# Editing a minibinder against a PC4 domain protein

The target was the transcriptional coactivator p15 (PC4) C-terminal domain-containing protein from Siminovitchvirus.

Target sequence, possibly a single domain: MENNKKVQEYKPELKAEILEDCLSIPISSTQKLRVLMVRDENLGIRISAQKWWRENRDGEWVPGKGFMMTGRQALMMGKALQDVGKRIINVK

Starting binder sequence: MTEEEKKMIEILKEILDKLGETIIKRAKEEGLTDEEFESMMKVFKDFADMMIDMLKDYLKENSQ

This is the structural model for those sequences.
């Protein structure tokens, strides 16, 4: 998918069923972070975290760089983030 | 890219390095197999790449 006009033919929802839209954080007018709970037909339940972007305020949102985690991986990532976050909050 | 923007990226990288160290420590405590550890580190690398990509795009938007 190297051509901007060809991106609109891509249907990103075809890979997994969205079970829950867990988090949507606007980063800017052209970027947001989405965290989804999805069901992959072959792998089962996953947590998807993905940047979504658009060319401008009138553009369609398309998925960008991201990753998927098992439940165990999400727990480990979350605990690590919490540990680091606690240290940052307590440091001047 | 300005020096301020470069510094913000370096600060994020430092935070991500500390996060990676924490994940490695927890993986040892959890007793992950080598395969599970490699998978977890790939997840972390993809997370870090996404975070840096998002910051760079944010800075590019706000430099104009």
């Amino acid at each position: 998918m190297e051509n901007n006009k060809k991106v609109q033919e891509y249907k990103p929802e075809l890979k997994a069923e969205i079970l829950e839209d867990c988090l949507s954080i606007p980063i800017s007018s052209t970027q947001k972070l989405r965290v989804l709970m999805v069901r992959d037909e072959n792998l089962g339940i996953r947590i998807s975290a993905q940047k979504w972007w658009r060319e401008n305020r009138d553009g369609e949102w398309v998925p960008g760089k991201g990753f998927m985690m098992t439940g165990r991986q999400a727990l480990m990532m979350g605990k690590a983030l919490q540990d680091v976050g606690k240290r940052i909050i307590n440091v001047k | 890219m300005t020096e301020e923007e470069k510094k913000m990226i370096e600060i994020l990288k430092e935070i991500l390095d500390k996060l990676g160290e924490t994940i490695i420590k927890r993986a040892k405590e959890e007793g992950l197999t080598d395969e599970e550890f490699e998978s977890m580190m790939k997840v972390f690398k993809d997370f870090a790449d996404m975070m840096i990509d998002m910051l760079k795009d944010y800075l590019k938007e706000n430099s104009q």

All structures and binding effects described here were predicted by computation, and none was measured.

## Round 1: L32W+M40Y+D57E

With L32W+M40Y+D57E in place, predicted binding fell sharply. Binder L32 had rested on target M76, M40 had nestled among target Q73, M76 and M77, and D57 had paired with target K51. The variant could not be placed reliably. Tyrosine may have fitted poorly where flexible methionine sat, but no edit was isolated.

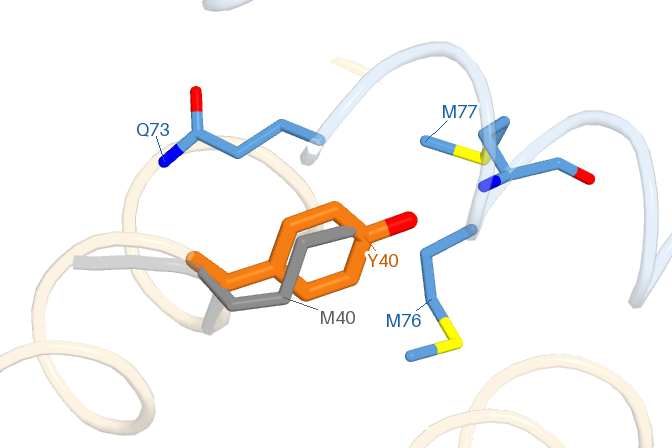
Binder M40Y beside target Q73, M76 and M77, with the old side chain gray, the new one orange and target residues blue. These views use one predicted model apiece and draw its polar contacts as dashes; the discussion ignores those that don't recur across predictions.

## Round 2: V43I+D53E+E61H

The computed verdict on V43I+D53E+E61H was strongly detrimental. Binder I43 kept valine's contacts with target F67 and M69 and added Q73. Binder E53 still paired with target K51 but left K65. Binder H61 lost glutamate's hydrogen bonds to target S28 and T30, a plausible cost because a carboxylate suits those hydroxyl-bearing residues.

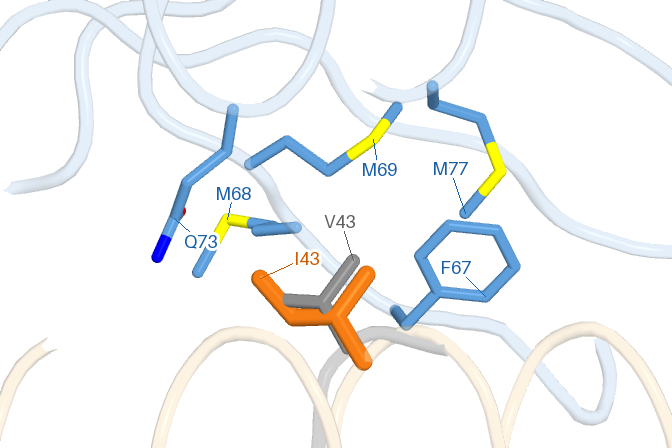
Binder V43I near target F67, M69 and Q73.

## Round 3: L32N+M40F+D49K

Frankly, the L32N+M40F+D49K mutant looked like a large step backward in the predictions. No dependable complex emerged. Binder D49 had only grazed target K65, so suspicion fell more on the edits beside target M76: polar asparagine replacing leucine, and rigid phenylalanine replacing methionine.

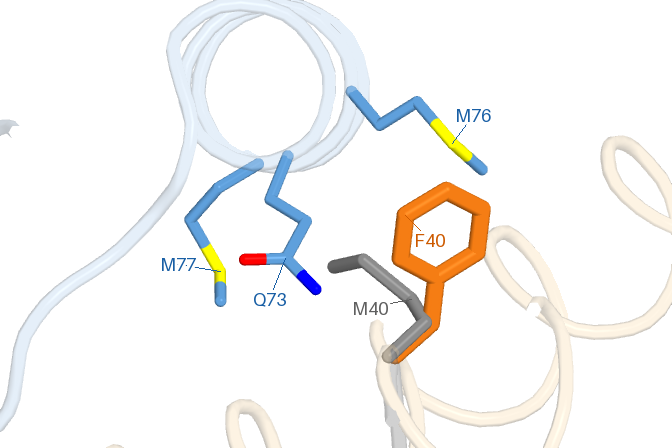
Binder M40F beside target Q73, M76 and M77.

## Round 4: M50Q+Y58K+E61N

For M50Q+Y58K+E61N, the model predicted severely impaired binding, with no trustworthy arrangement. Binder M50 had lain against target L33, Q50, K65 and F67, a partly greasy patch probably ill suited to glutamine. Binder Y58 had made little contact, whereas editing E61 put its hydrogen bonds at risk.

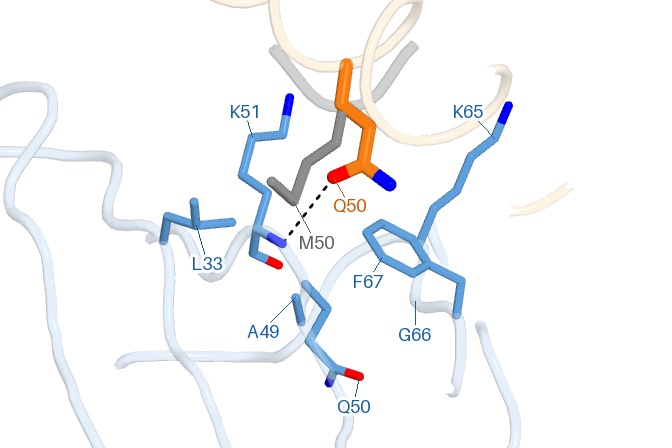
Binder M50Q among target L33, Q50, K65 and F67.

## Round 5: S39Y+M40L

For this binder, S39Y+M40L was predicted to hinder binding greatly, leaving its placement uncertain. Binder S39 had hydrogen-bonded to target Q73, which binder M40 also touched. A bulky tyrosine, a branched leucine or both may have spoiled that shared fit.

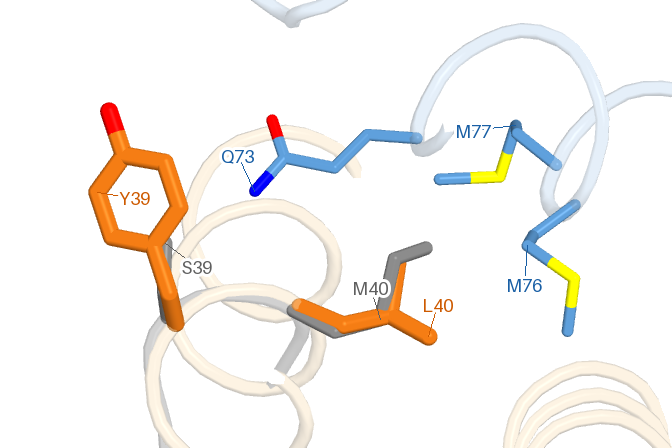
Binder S39Y+M40L near target Q73, M76 and M77.

## Round 6: E30D+M54G+D57E

With E30D+M54G+D57E in place, modelled binding was weaker than for the parent sequence. Binder D30 traded a salt bridge with target R72 for a backbone hydrogen bond, and E57 moved from target K51 toward S28. Binder G54 lost methionine's contacts with target Q31 and K51. Glycine offers no side chain and tends to loosen helices, so it may have contributed.

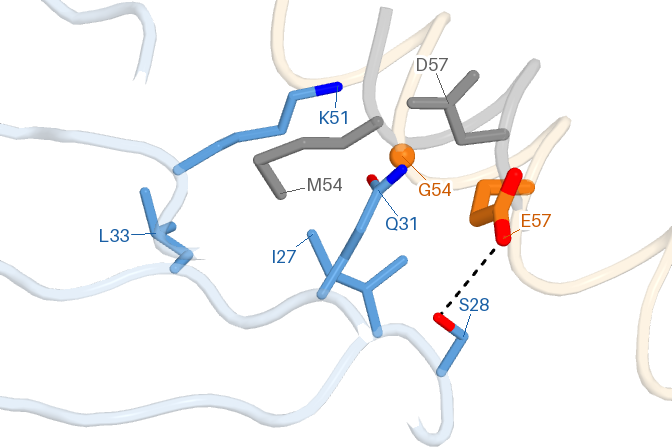
Binder M54G+D57E near target I27, S28, Q31 and K51.

## Round 7: M8E+I11T

With M8E+I11T in place, predicted binding stayed about level. Neither position in the binder's first helix touched the target consistently, before or after, which probably explained the indifference. The starting design remained the parent sequence.

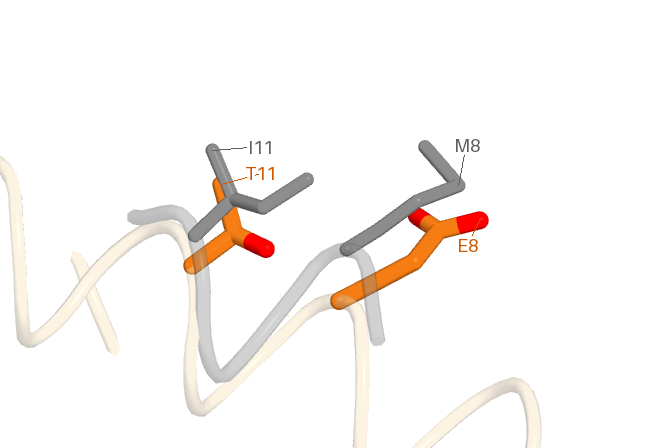
Binder M8E+I11T, with no target residue close enough to draw.

## Round 8: L32W+D53Q

The computed verdict on L32W+D53Q was beneficial. In the binder's loop, W32 kept the contact with target M76 and added R72, while binder E30 switched its salt bridge from target R72 to K79. Binder Q53 let go of target K51 and K65. Tryptophan's broad ring suits methionine and arginine neighbours, making it the likelier contributor. Both edits entered the parent sequence.

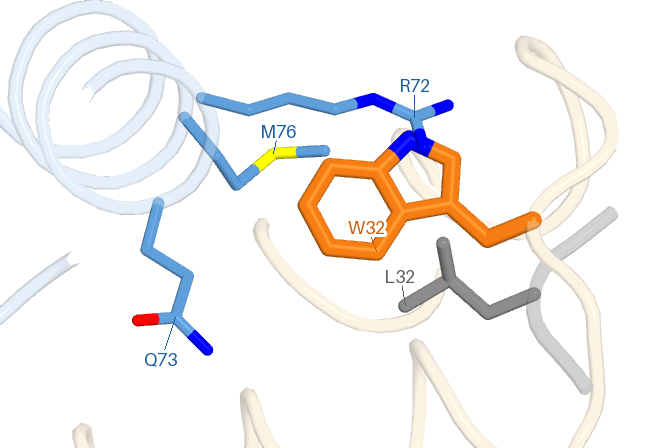
Binder L32W beside target R72, Q73 and M76.

## Round 9: R26K+M50L+Q53D

The R26K+M50L+Q53D mutant looked like an improvement in predicted binding. Binder K26 kept the salt bridge to target D83, added contact with A80 and shed arginine's close like-charge approach to K79. Binder L50 lay on target K65 and F67, leaving target L33 to binder M54. Binder D53 regained its salt bridge with target K51. Better charge pairing and packing may both have helped, and all three edits were carried forward.

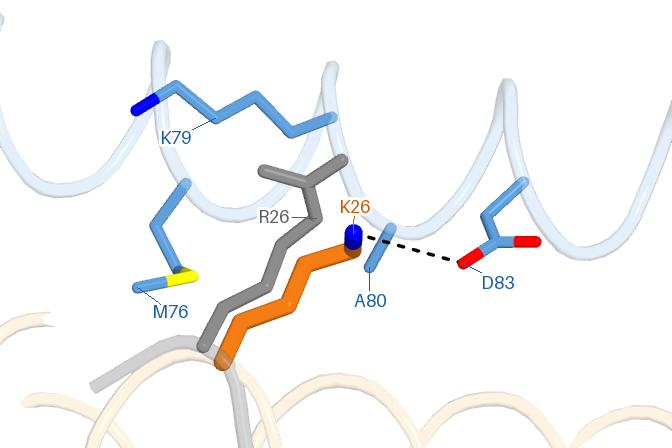
Binder R26K near target M76, K79, A80 and D83.

## Round 10: L50P+M54V+D57N

For L50P+M54V+D57N, the model predicted greatly impaired binding and found no convincing placement. Binder L50 and M54 had covered the target patch spanning I27, L33 and F67, while D57 had paired with target K51. Proline was the leading suspect, since it interrupts a helix's backbone hydrogen bonding.

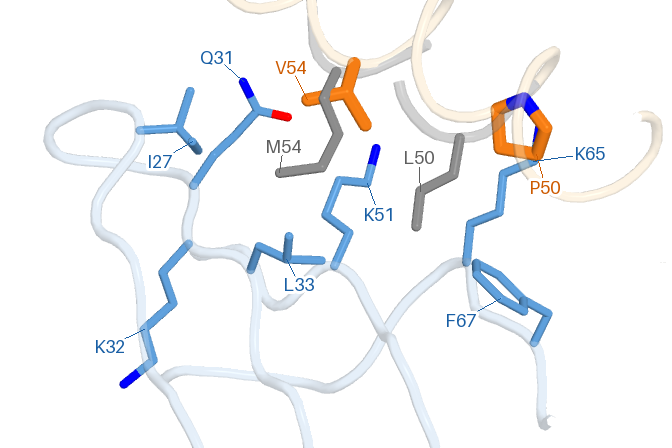
Binder L50P+M54V, laid onto the parent sequence's pose, near target I27, L33, K65 and F67.

## Round 11: A27L+D46I+D49W

For this binder, A27L+D46I+D49W was predicted to hinder binding. Binder L27 settled on target M76, I46 stayed on target F67, and W49 reached target K65. However, binder L50 lost target K65, and E61 lost hydrogen bonds to target S29 and T30. The added hydrophobic bulk may have displaced useful contacts.

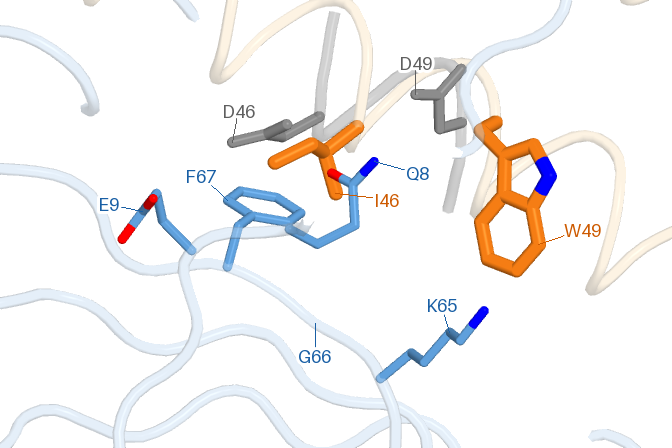
Binder D46I+D49W near target K65, G66 and F67.

## Round 12: V43N+D49E

With V43N+D49E in place, computed binding was far weaker than for the parent sequence. Binder N43 hydrogen-bonded to target Q73 and the M68 backbone but gave up valine's packing against F67 and M69. Binder position 49 had little contact either way, suggesting that the new hydrogen bonds could not repay the lost hydrophobic fit.

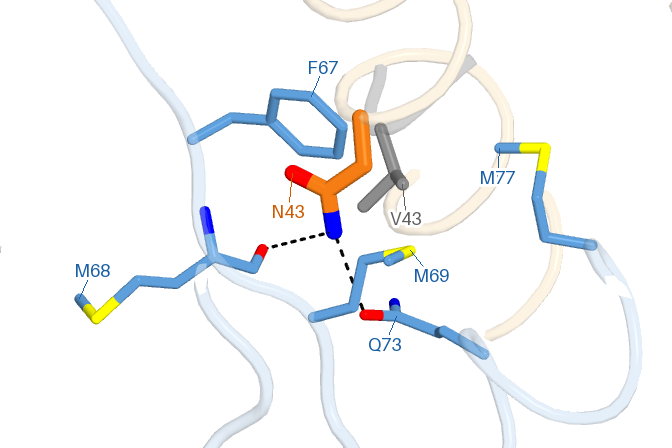
Binder V43N beside target F67, M68, M69 and Q73.

## Round 13: E36Y+L50M+D57E

With E36Y+L50M+D57E in place, predicted binding fell steeply. Binder Y36 touched target R72 without glutamate's salt bridge, M50 reached target L33, and E57 turned from target K51 toward S28. Binder E30 also lost its pairing with target K79. Weaker charge matching along the target helix may have outweighed the added packing.

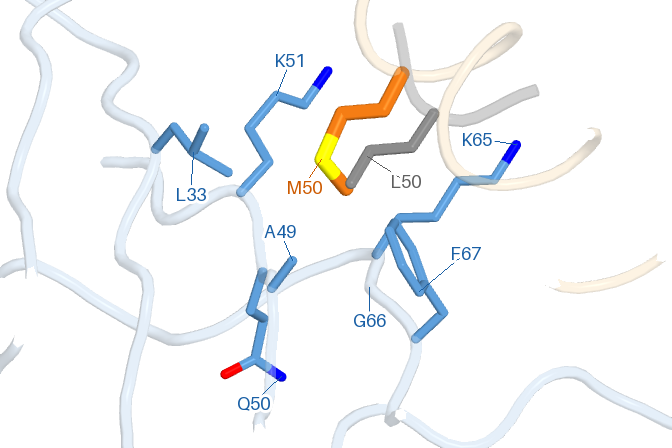
Binder L50M among target L33, A49, Q50 and F67.

## Round 14: M8E+W32L+L50M

The computed verdict on M8E+W32L+L50M was detrimental. Binder E8 stayed off the interface, which pointed toward the two reversions. Binder L32 lost tryptophan's contact with target R72, and E30 swung back from target K79 to R72. Binder M50 added target L33 and Q50. The result supported keeping W32 and L50 without separating their contributions.

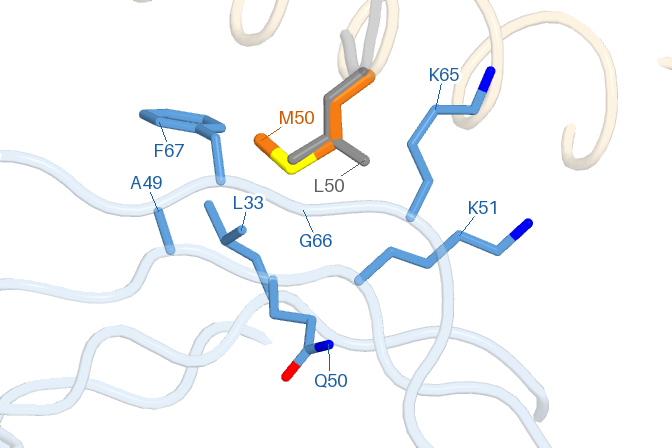
Binder L50M near target L33, Q50, K65 and F67.

## Round 15: S39N+L50D+E61S

Frankly, the S39N+L50D+E61S mutant looked like a major predicted setback, with no reliable complex. Binder D50 would have put a charge against target F67, where shedding water was probably costly. The other edits altered hydrogen-bond partners of target Q73 and S28 through T30.

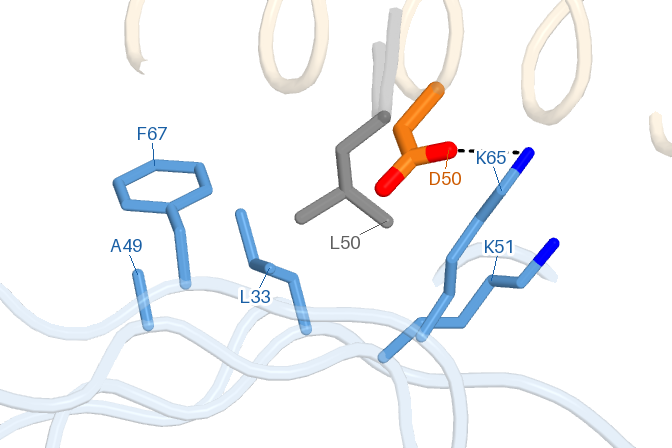
Binder L50D near target L33, K65 and F67.

## Round 16: E36A+V43W+L50D

For E36A+V43W+L50D, the model predicted drastically impaired binding. Without a credible structure, only chemistry suggested reasons. Binder A36 could not form a salt bridge with target R72, W43 may have crowded target F67 and M69, and D50 again replaced a hydrophobic contact with a charge.

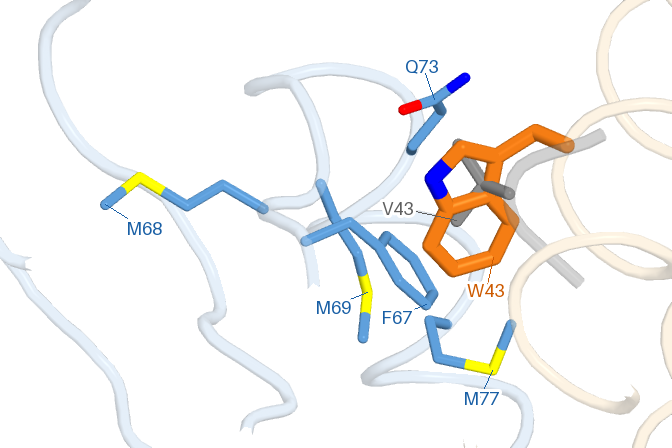
Binder V43W beside target F67, M69 and M77.

## Round 17: K26Y+D57N+Y58K

For this binder, K26Y+D57N+Y58K was predicted to help binding. Binder Y26 lay along target M76 and K79 and replaced the salt bridge to D83 with a hydrogen bond. A neutral ring with a hydroxyl may have suited this surface of mixed charge. Binder K58 gained a hydrogen bond to the target I27 backbone, while N57 surrendered the salt bridge with target K51.

All three edits joined the parent sequence. D57N and Y58K had each appeared in a much poorer variant, a reminder that a combination's result need not apply to every member.

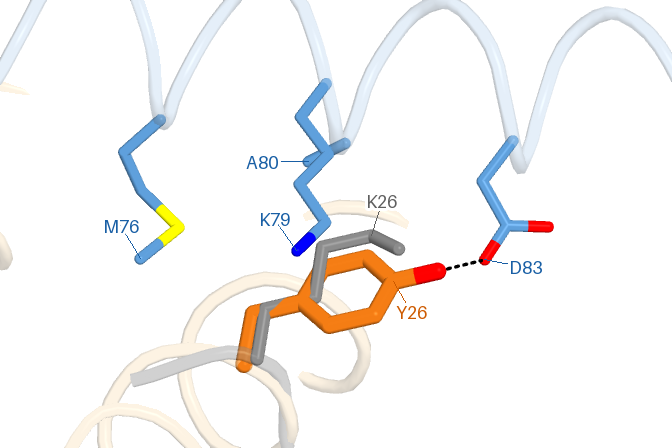
Binder K26Y beside target M76, K79, A80 and D83.

## Round 18: L19K+Y26M+E30G

With L19K+Y26M+E30G in place, predicted binding was much weaker than for the parent sequence. Binder K19 gained a salt bridge to target D83 but lost leucine's contact with L81. Binder M26 retained only target M76, and G30 could not pair with target K79. The new charge pair apparently failed to offset these losses.

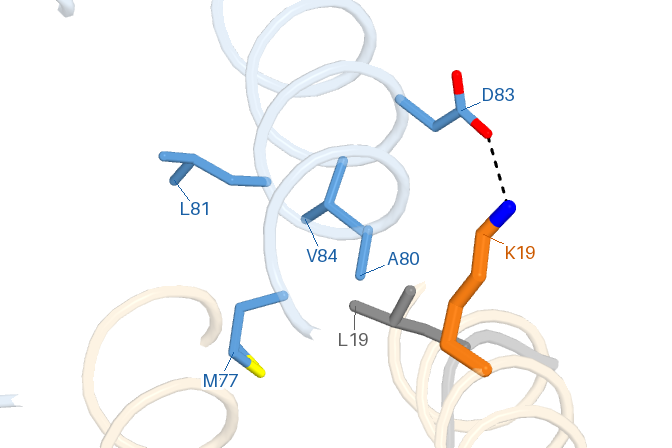
Binder L19K near target A80, L81 and D83.

## The final design: R26Y+L32W+M50L+D57N+Y58K

The best design came from round 17. Its predicted binding was far better than the starting design's, and its interface was modelled with confidence.

Final binder sequence: MTEEEKKMIEILKEILDKLGETIIKYAKEEGWTDEEFESMMKVFKDFADLMIDMLKNKLKENSQ

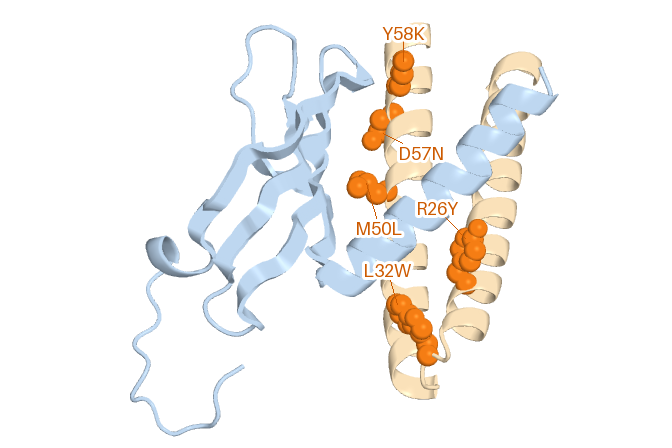
The final complex, with the target pale blue, the binder pale orange and side chains that differ from the start as orange spheres.

## What this target wants from a binder

The predictions favored a hydrophobic core: binder L19 and I23 around target A80, M40 on target M76 and M77, V43, F47 and L50 around target F67, and M54 on target I27 and L33. Added aromatic rings fitted best at binder positions 26 and 32, flanking target M76.

Around that core, they favored acidic binder residues at 30, 36 and 53, facing target K79, R72 and K51 respectively, although round 8 improved without the last pair. Hydrogen bonds tied binder S39 to target Q73, K58 to the target I27 backbone, and E61 to target S28 and T30. An acid at binder position 57 was dispensable.

The predictions disfavored variants that put polar or charged side chains at binder positions 19, 43 or 50, introduced glycine or proline into the helices, or replaced S39, M40, V43 or E61. Because every round combined edits, these were patterns across variants rather than isolated effects.